# Side-chain swaps in a minibinder against a glutathione transferase

Our target is a glutathione transferase from the Asteraceae: MPNDAYEKAQARFWVKFIAEKCHRAIFKVISSHGEEQAVAEAHEQLQFLENELNVRGNKFFGGDNIGLVDICAGYTVFWAGAAEEAIGTEVVVTKDKFPKIREWCDNCINCQVVKDGLPPRESLVAYYKGWFGKP

We began with this 68-residue minibinder: SKEEIVEFFKQPFKLAPGMENEEIYESAIKVLKIAAKAAGEEFSEEEIKEFRKELKEIRKEALKARNQ

Modelled complex:
């Protein structure tokens, strides 16, 4: 059992980081259709998360079991991936640049509990094509 | 907290509302409930109804801003 206060604070911090830094930066790349400065900014934010995952070294954020941070991250990357497909770019969360994030998110979205909540990818791609495909 | 979880799952819609799609909204609700359970929280049916309403309002506001 981890120190619950410390681990709760860490979970809250990283959920907020994903929401405020990663989400914002990723969708800025997508809305700009891959503008170089937006990509660089997104990579800076993702590097913080990549470093944290390397330090922790676990299958999931808090250990062997999926938790809140993992669910939030898996949702984010699944949605971001669909949005990238919709605009025809693959520059944000690449396997070459962020292997730990990629591996981690794949583990998360392959968990049955998360898969039960995810929409069909094609539906999500179509959802974003209508928004980002209209100048 | 429940408020923080709600805000997290509204963020993708605030940043990119997309085309209106009930399947996408239902998915967001499912993941919201999954995340709440992981955090030891539970949403009432009234809270879920309000969340769904908020997602639709977010899209309406984004369309107004885009058309201006």
């Amino acid at each position: 059992m981890p120190n619950d206060a410390y681990e709760k604070a860490q979970a809250r911090f990283w959920v907020k980081f994903i929401a405020e830094k990663c989400h914002r930066a990723i969708f800025k790349v997508i809305s700009s259709h891959g503008e170089e400065q937006a990509v660089a900014e997104a990579h800076e934010q993702l590097q913080f998360l990549e470093n944290e995952l390397n330090v922790r070294g676990n299958k999931f954020f808090g250990g062997d079991n999926i938790g809140l941070v993992d669910i939030c991250a898996g949702y984010t990357v699944f949605w971001a991936g669909a949005a990238e497909e919709a605009i025809g770019t693959e520059v944000v969360v690449t396997k070459d640049k962020f292997p730990k994030i990629r591996e981690w998110c794949d583990n998360c979205i392959n968990c049955q509990v998360v898969k039960d909540g995810l929409p069909p990818r094609e539906s999500l791609v179509a959802y974003y094509k209508g928004w980002f495909g209209k100048p | 907290s429940k408020e923080e979880i709600v805000e997290f799952f509204k963020q993708p819609f605030k940043l990119a509302p997309g085309m209106e799609n009930e399947e996408i909204y239902e998915s967001a609700i499912k993941v919201l409930k999954i995340a709440a359970k992981a955090a030891g929280e539970e949403f009432s049916e009234e809270e879920i109804k309000e969340f769904r309403k908020e997602l639709k309002e977010i899209r309406k506001e984004a369309l107004k801003a885009r058309n201006q």

Every structure and every change in binding you will meet here was predicted by computer, and none was measured.

## Phe8→Asn

Let's begin in the binder's first helix, where Phe8 lay against the target's Val15, Ile18, Ala19, His23 and Cys72. Swapping it for a small, polar asparagine was computed to be neutral. Asn8 kept only Val15, and the contacts don't explain why losing so much packing cost so little.

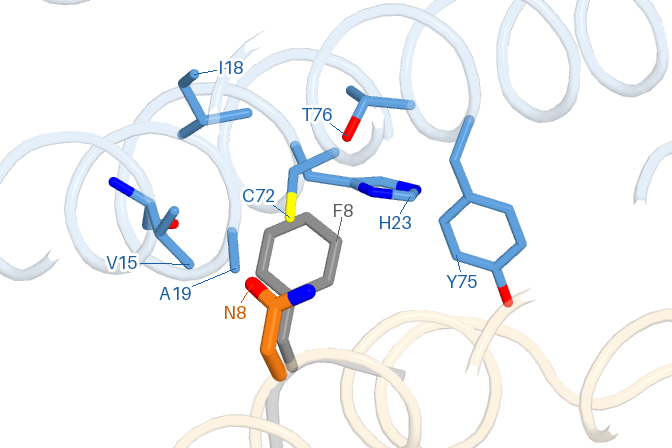
Phe8→Asn near the target's Val15, Ile18, Ala19, His23 and Cys72, with the old side chain gray, the new one orange and target residues blue. In every panel, a dashed line is a polar contact in that particular model; the text goes by what most predictions agree on, which may be fewer bonds.

## Phe9→Met

Next door, Phe9 rested on the target's Cys72 and Tyr75. With methionine in its place, predicted binding hardly moved. Met9 let go of Cys72 but held Tyr75, which suggests that a flexible hydrophobic chain could stand in for the ring.

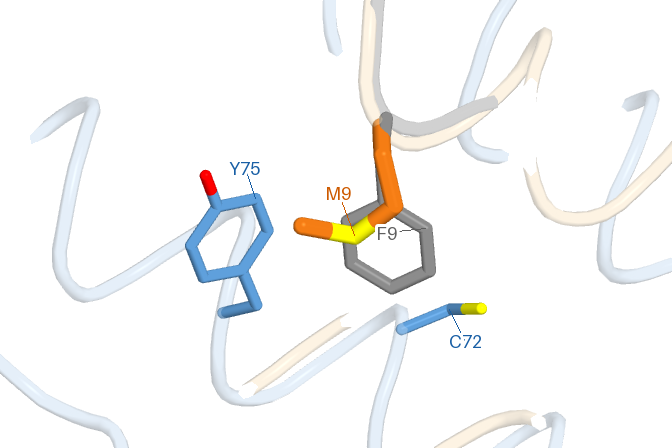
Phe9→Met beside the target's Cys72 and Tyr75.

## Ser27→Lys

Over in the second helix, Ser27 hydrogen-bonded to the backbone of the target's Gly117 and touched Pro119. The predicted effect of a lysine here was negligible. Lys27 bonded to the target's Asp116 backbone instead and lay along Gly117, Leu118 and Pro119, perhaps trading one modest interaction for another.

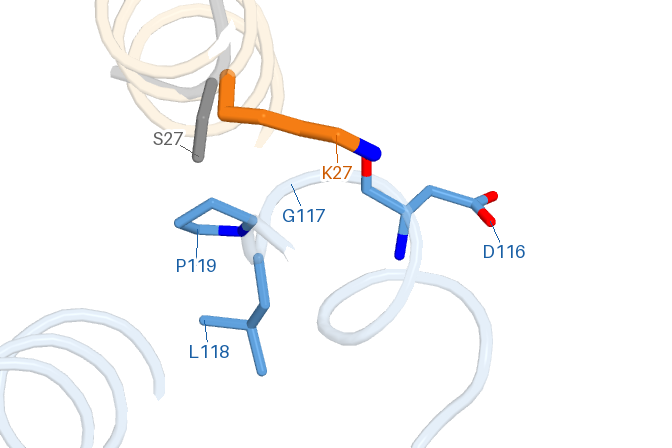
Ser27→Lys with the target's Asp116, Gly117, Leu118 and Pro119.

## Gln11→Lys

The binder's Gln11 only grazed the target's Ala19 and His23. This mutant, too, received a lysine, and it came out level in the calculation. Lys11 settled against His23 but brought its positive charge close to the target's Arg24, so repulsion may have offset the packing.

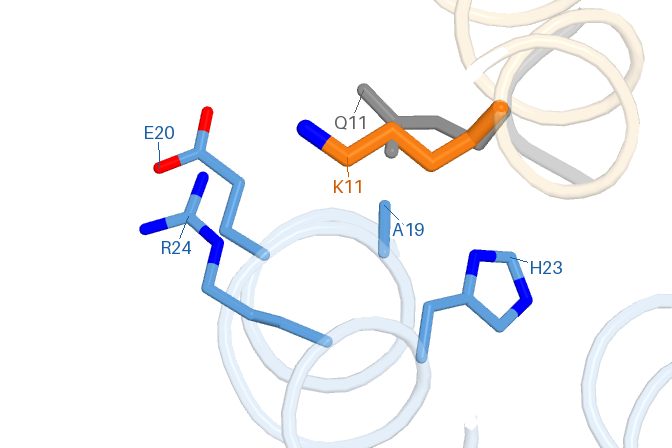
Gln11→Lys near the target's Ala19, Glu20, His23 and Arg24.

## Ala28→Arg

Now take Ala28, in the second helix, which just brushed the target's Tyr75. Replacing it with a long arginine made no real predicted difference. Arg28 reached the target's Trp79 and hydrogen-bonded to Tyr128, but the binder's Phe13 lost its own contact with Trp79. The newcomer may simply have displaced packing that was already useful.

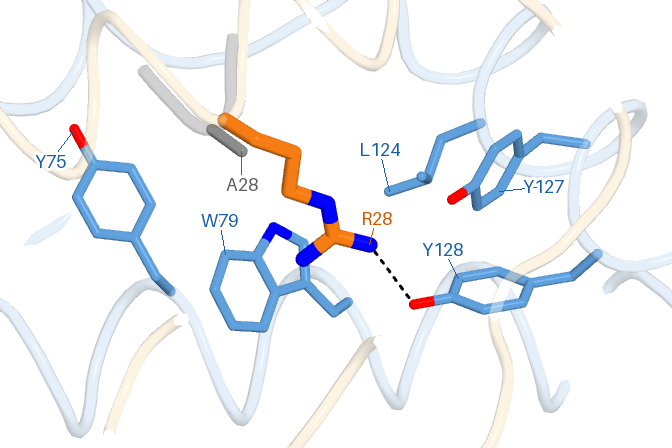
Ala28→Arg among the target's Tyr75, Trp79, Leu124, Tyr127 and Tyr128.

## Ala38→Val

Farther along that helix, Ala38 sat against the target's Gly67. The swap to valine was computed to be neutral. Val38 added the target's Ile71, while the binder's Ile34 gave it up, so the hydrophobic contact seems merely to have changed hands.

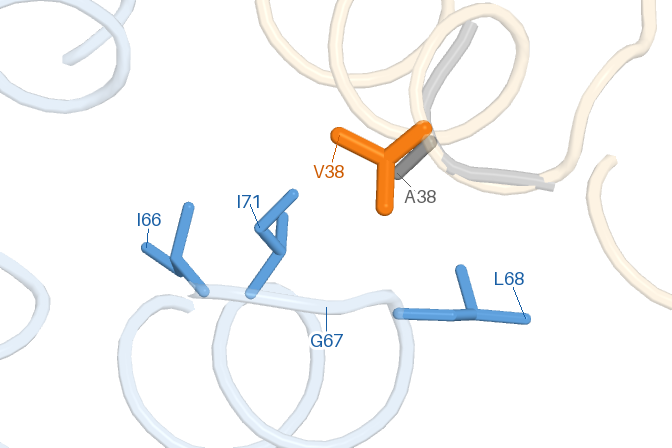
Ala38→Val near the target's Ile66, Gly67, Leu68 and Ile71.

## Ala35→Trp

One turn back, Ala35 made glancing contact with the target's Leu68 and Ile71. What happened when it became tryptophan? The predicted effect was negative, and the starting sequence remained the best design so far.

Trp35 itself found plenty to touch, packing against the target's Val15, Leu68 and Ile71 and hydrogen-bonding to the Leu68 backbone. But the binder's Phe8 lost Ile18 and His23, and its Phe9 lost Cys72. Similar losses were tolerated in other mutants, so crowding by the big ring is only a tentative explanation.

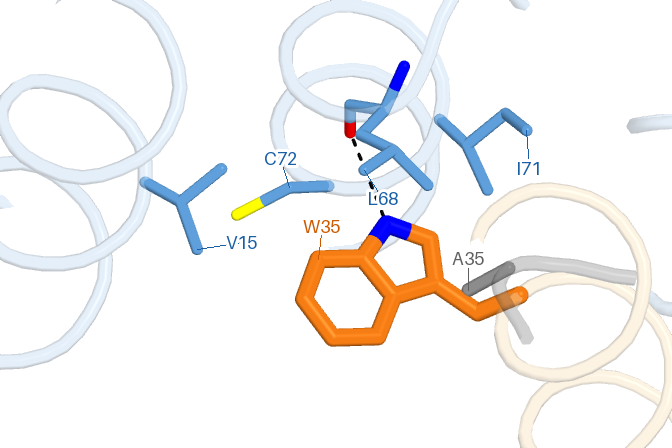
Ala35→Trp with the target's Val15, Leu68, Ile71 and Cys72.

## Ile24→Met

Ile24, in the binder's second helix, nestled among the target's Trp79, Pro119, Ser123, Leu124 and Tyr127. Putting methionine there left predicted binding essentially unchanged. Met24 kept all those partners except Trp79, presumably covering enough of this largely hydrophobic patch.

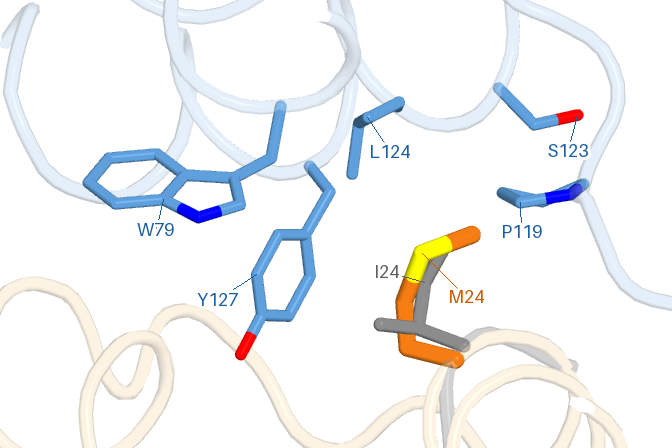
Ile24→Met among the target's Trp79, Pro119, Ser123, Leu124 and Tyr127.

## Leu63→Phe

Let's visit the third helix, where Leu63 leaned on the target's Trp131. Phenylalanine was computed to be neither favorable nor unfavorable. It leaned on the same tryptophan and found nothing else, so an aromatic ring apparently offered no more than leucine had.

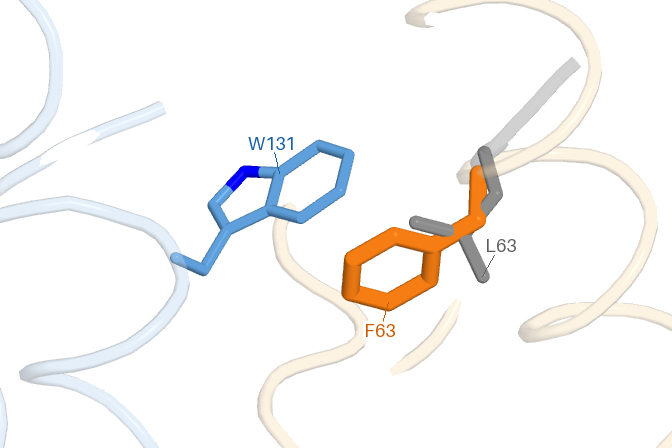
Leu63→Phe beside the target's Trp131.

## Ser27→Ala

We return to Ser27, with its hydrogen bond to the target's Gly117 backbone and its contact with Pro119. This time the swap was to alanine, and the predicted effect was again neutral. Ala27 kept Pro119 and had no hydroxyl to bond with. Together with the lysine mutant, that suggests the serine's bond was dispensable.

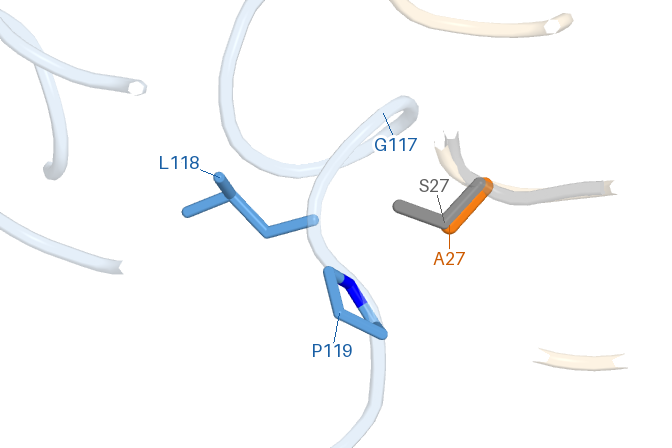
Ser27→Ala near the target's Gly117, Leu118 and Pro119.

## Phe9→Ile

Back in the first helix, Phe9, still against the target's Cys72 and Tyr75, was changed to isoleucine. This swap was computed to be favorable, and the mutant became the best design so far.

Ile9 packed against Tyr75 and hydrogen-bonded to it through its own backbone. Its neighbors shifted as well. The binder's Phe8 left the target's Ile18, Ala19 and His23 for Tyr75, and the binder's Gln11 bonded to the Ala19 backbone. Methionine had also drawn Phe8 toward Tyr75, but without these hydrogen bonds, so the compact, branched isoleucine may have let the helix seat more snugly.

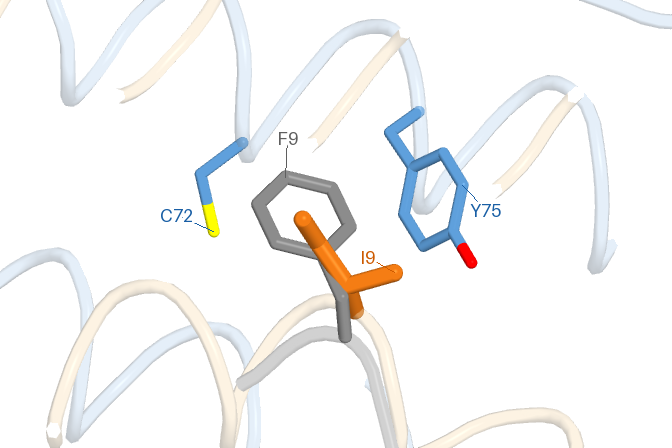
Phe9→Ile beside the target's Cys72 and Tyr75.

## Ile9→Asn

From that new design, Ile9, packed and bonded to the target's Tyr75, was swapped for asparagine, similar in size but polar. The predicted effect was strongly negative, so isoleucine stayed.

Asn9 made no lasting contact with the target. The binder's Phe8 also slipped off Tyr75, and its Gln11 lost the bond to Ala19. Phenylalanine, methionine and isoleucine had all covered the tyrosine, so we can infer that this position needed a hydrophobic side chain.

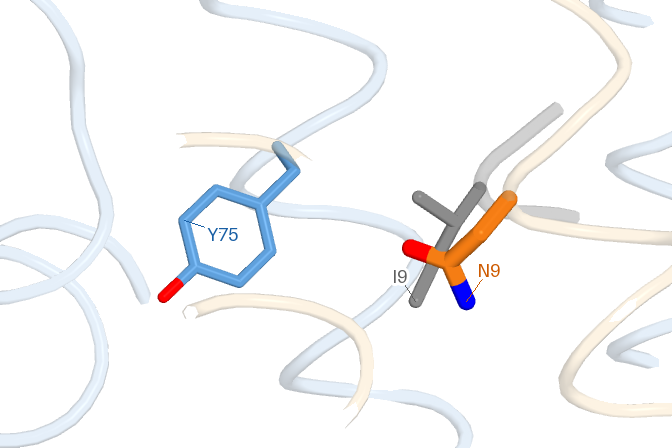
Ile9→Asn with the target's Tyr75.

## Val31→Met

In the second helix, Val31 touched the target's Tyr75 and Gly117. Lengthening it to methionine had a positive predicted effect, and this mutant, carrying Ile9 and Met31, took over as the best design so far.

Met31 kept both partners and extended to the target's Leu118, probably filling hydrophobic space that valine could not reach. The binder's loop also adjusted, with Gly18 replacing Pro17 in a backbone hydrogen bond to the target's Tyr127.

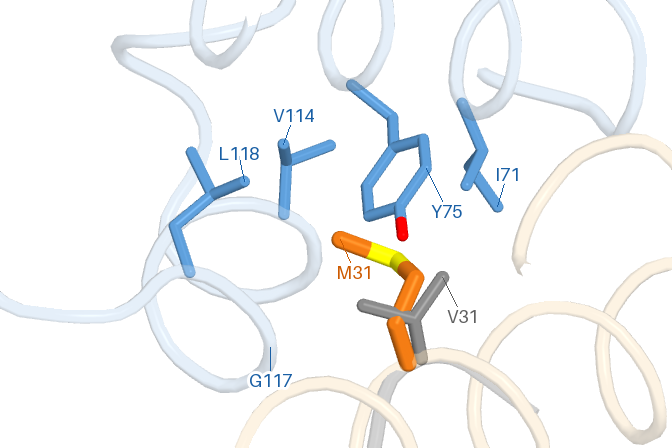
Val31→Met among the target's Ile71, Tyr75, Val114, Gly117 and Leu118.

## Ala38→Asp

In this background, Ala38 only skimmed the target's Gly67, Leu68 and Ile71. An aspartate there was computed to change little and was not kept. Asp38 packed against Gly67 and Ile71 and hydrogen-bonded to the Leu68 backbone. Since neither valine nor aspartate mattered much, this position probably lay at a forgiving edge of the interface.

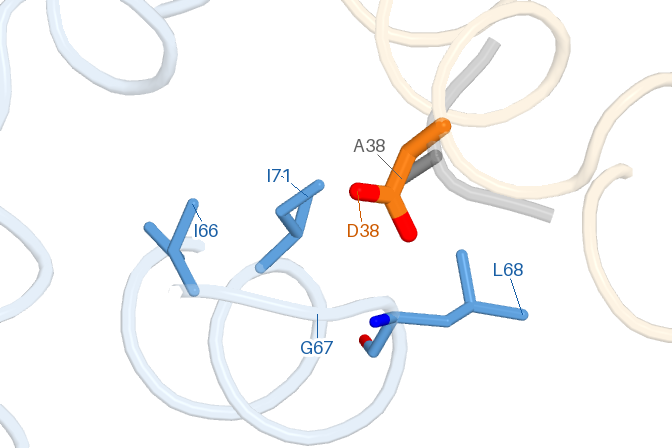
Ala38→Asp near the target's Ile66, Gly67, Leu68 and Ile71.

## Ile24→Phe

Ile24 still occupied the patch formed by the target's Trp79, Pro119, Ser123, Leu124 and Tyr127. For a phenylalanine there, the predicted effect was close to nil, and isoleucine was retained. Like methionine, Phe24 kept everything but Trp79. The binder's Phe13 and Met19 lost interactions with Tyr127 while its Ala16 gained one, so the site seemed able to rearrange around different hydrophobic shapes.

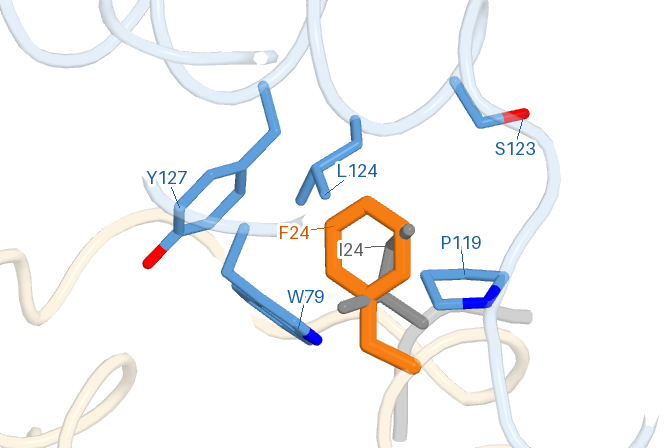
Ile24→Phe among the target's Trp79, Pro119, Ser123, Leu124 and Tyr127.

## Phe13→Ala

Phe13, in the binder's first helix, packed against the target's Trp79 and Tyr127. Trimming it to alanine was computed to be highly unfavorable, so phenylalanine stayed.

Ala13 had no stable contact with the target, and the loosening spread along the helix: the binder's Pro12 lost His23, its Gln11 lost the bond to Ala19, and its Phe8 traded Val15 for Ala19. The ring had likely anchored this helix against the target's aromatic side chains.

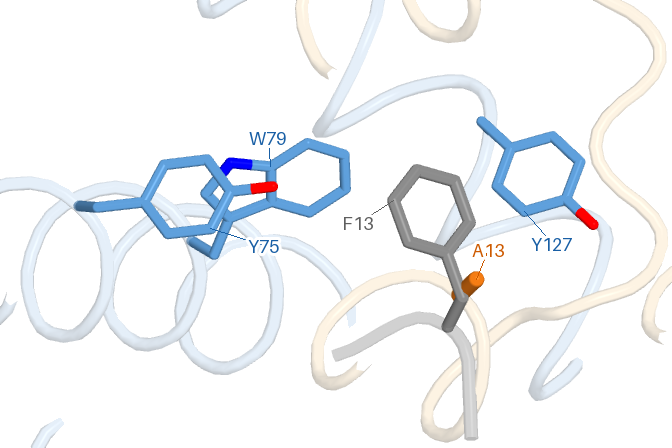
Phe13→Ala near the target's Tyr75, Trp79 and Tyr127.

## The design with Phe9→Ile and Val31→Met

The best design overall carried just these two swaps. Its computed binding was far more favorable than that of the start, and its interface was predicted with confidence.

Here is its sequence: SKEEIVEFIKQPFKLAPGMENEEIYESAIKMLKIAAKAAGEEFSEEEIKEFRKELKEIRKEALKARNQ

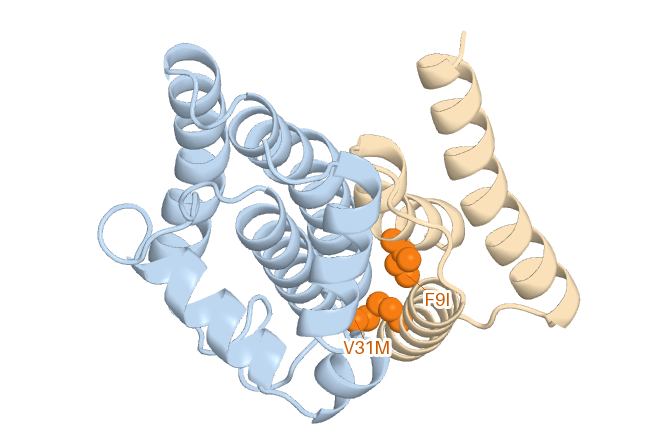
The whole final complex, with the target pale blue, the binder pale orange and the side chains that differ from the start as orange spheres.

## What this target wants from a binder

So what should you take away? The predictions favor hydrophobic cover for the target's Tyr75, Trp79 and Tyr127. At binder position 9, that means a nonpolar side chain against Tyr75, with isoleucine the best of those tried. At 13, they favor keeping the large ring against Trp79 and Tyr127, and at 31, a methionine long enough to reach from Tyr75 to Leu118. Position 24 appears content with isoleucine, methionine or phenylalanine.

The modelled interface also includes the binder's loop, whose backbone bonds to the target's Tyr127, and its third helix, resting on Trp131, where leucine and phenylalanine served alike at position 63. The swaps tried at binder positions 8, 11, 27, 28 and 38 made little predicted difference, even when they added a hydrogen bond.

The predictions argue against a polar residue like asparagine at position 9, a side chain as small as alanine at 13, and one as bulky as tryptophan at 35. They favor well-fitted hydrophobic packing over simply adding contacts.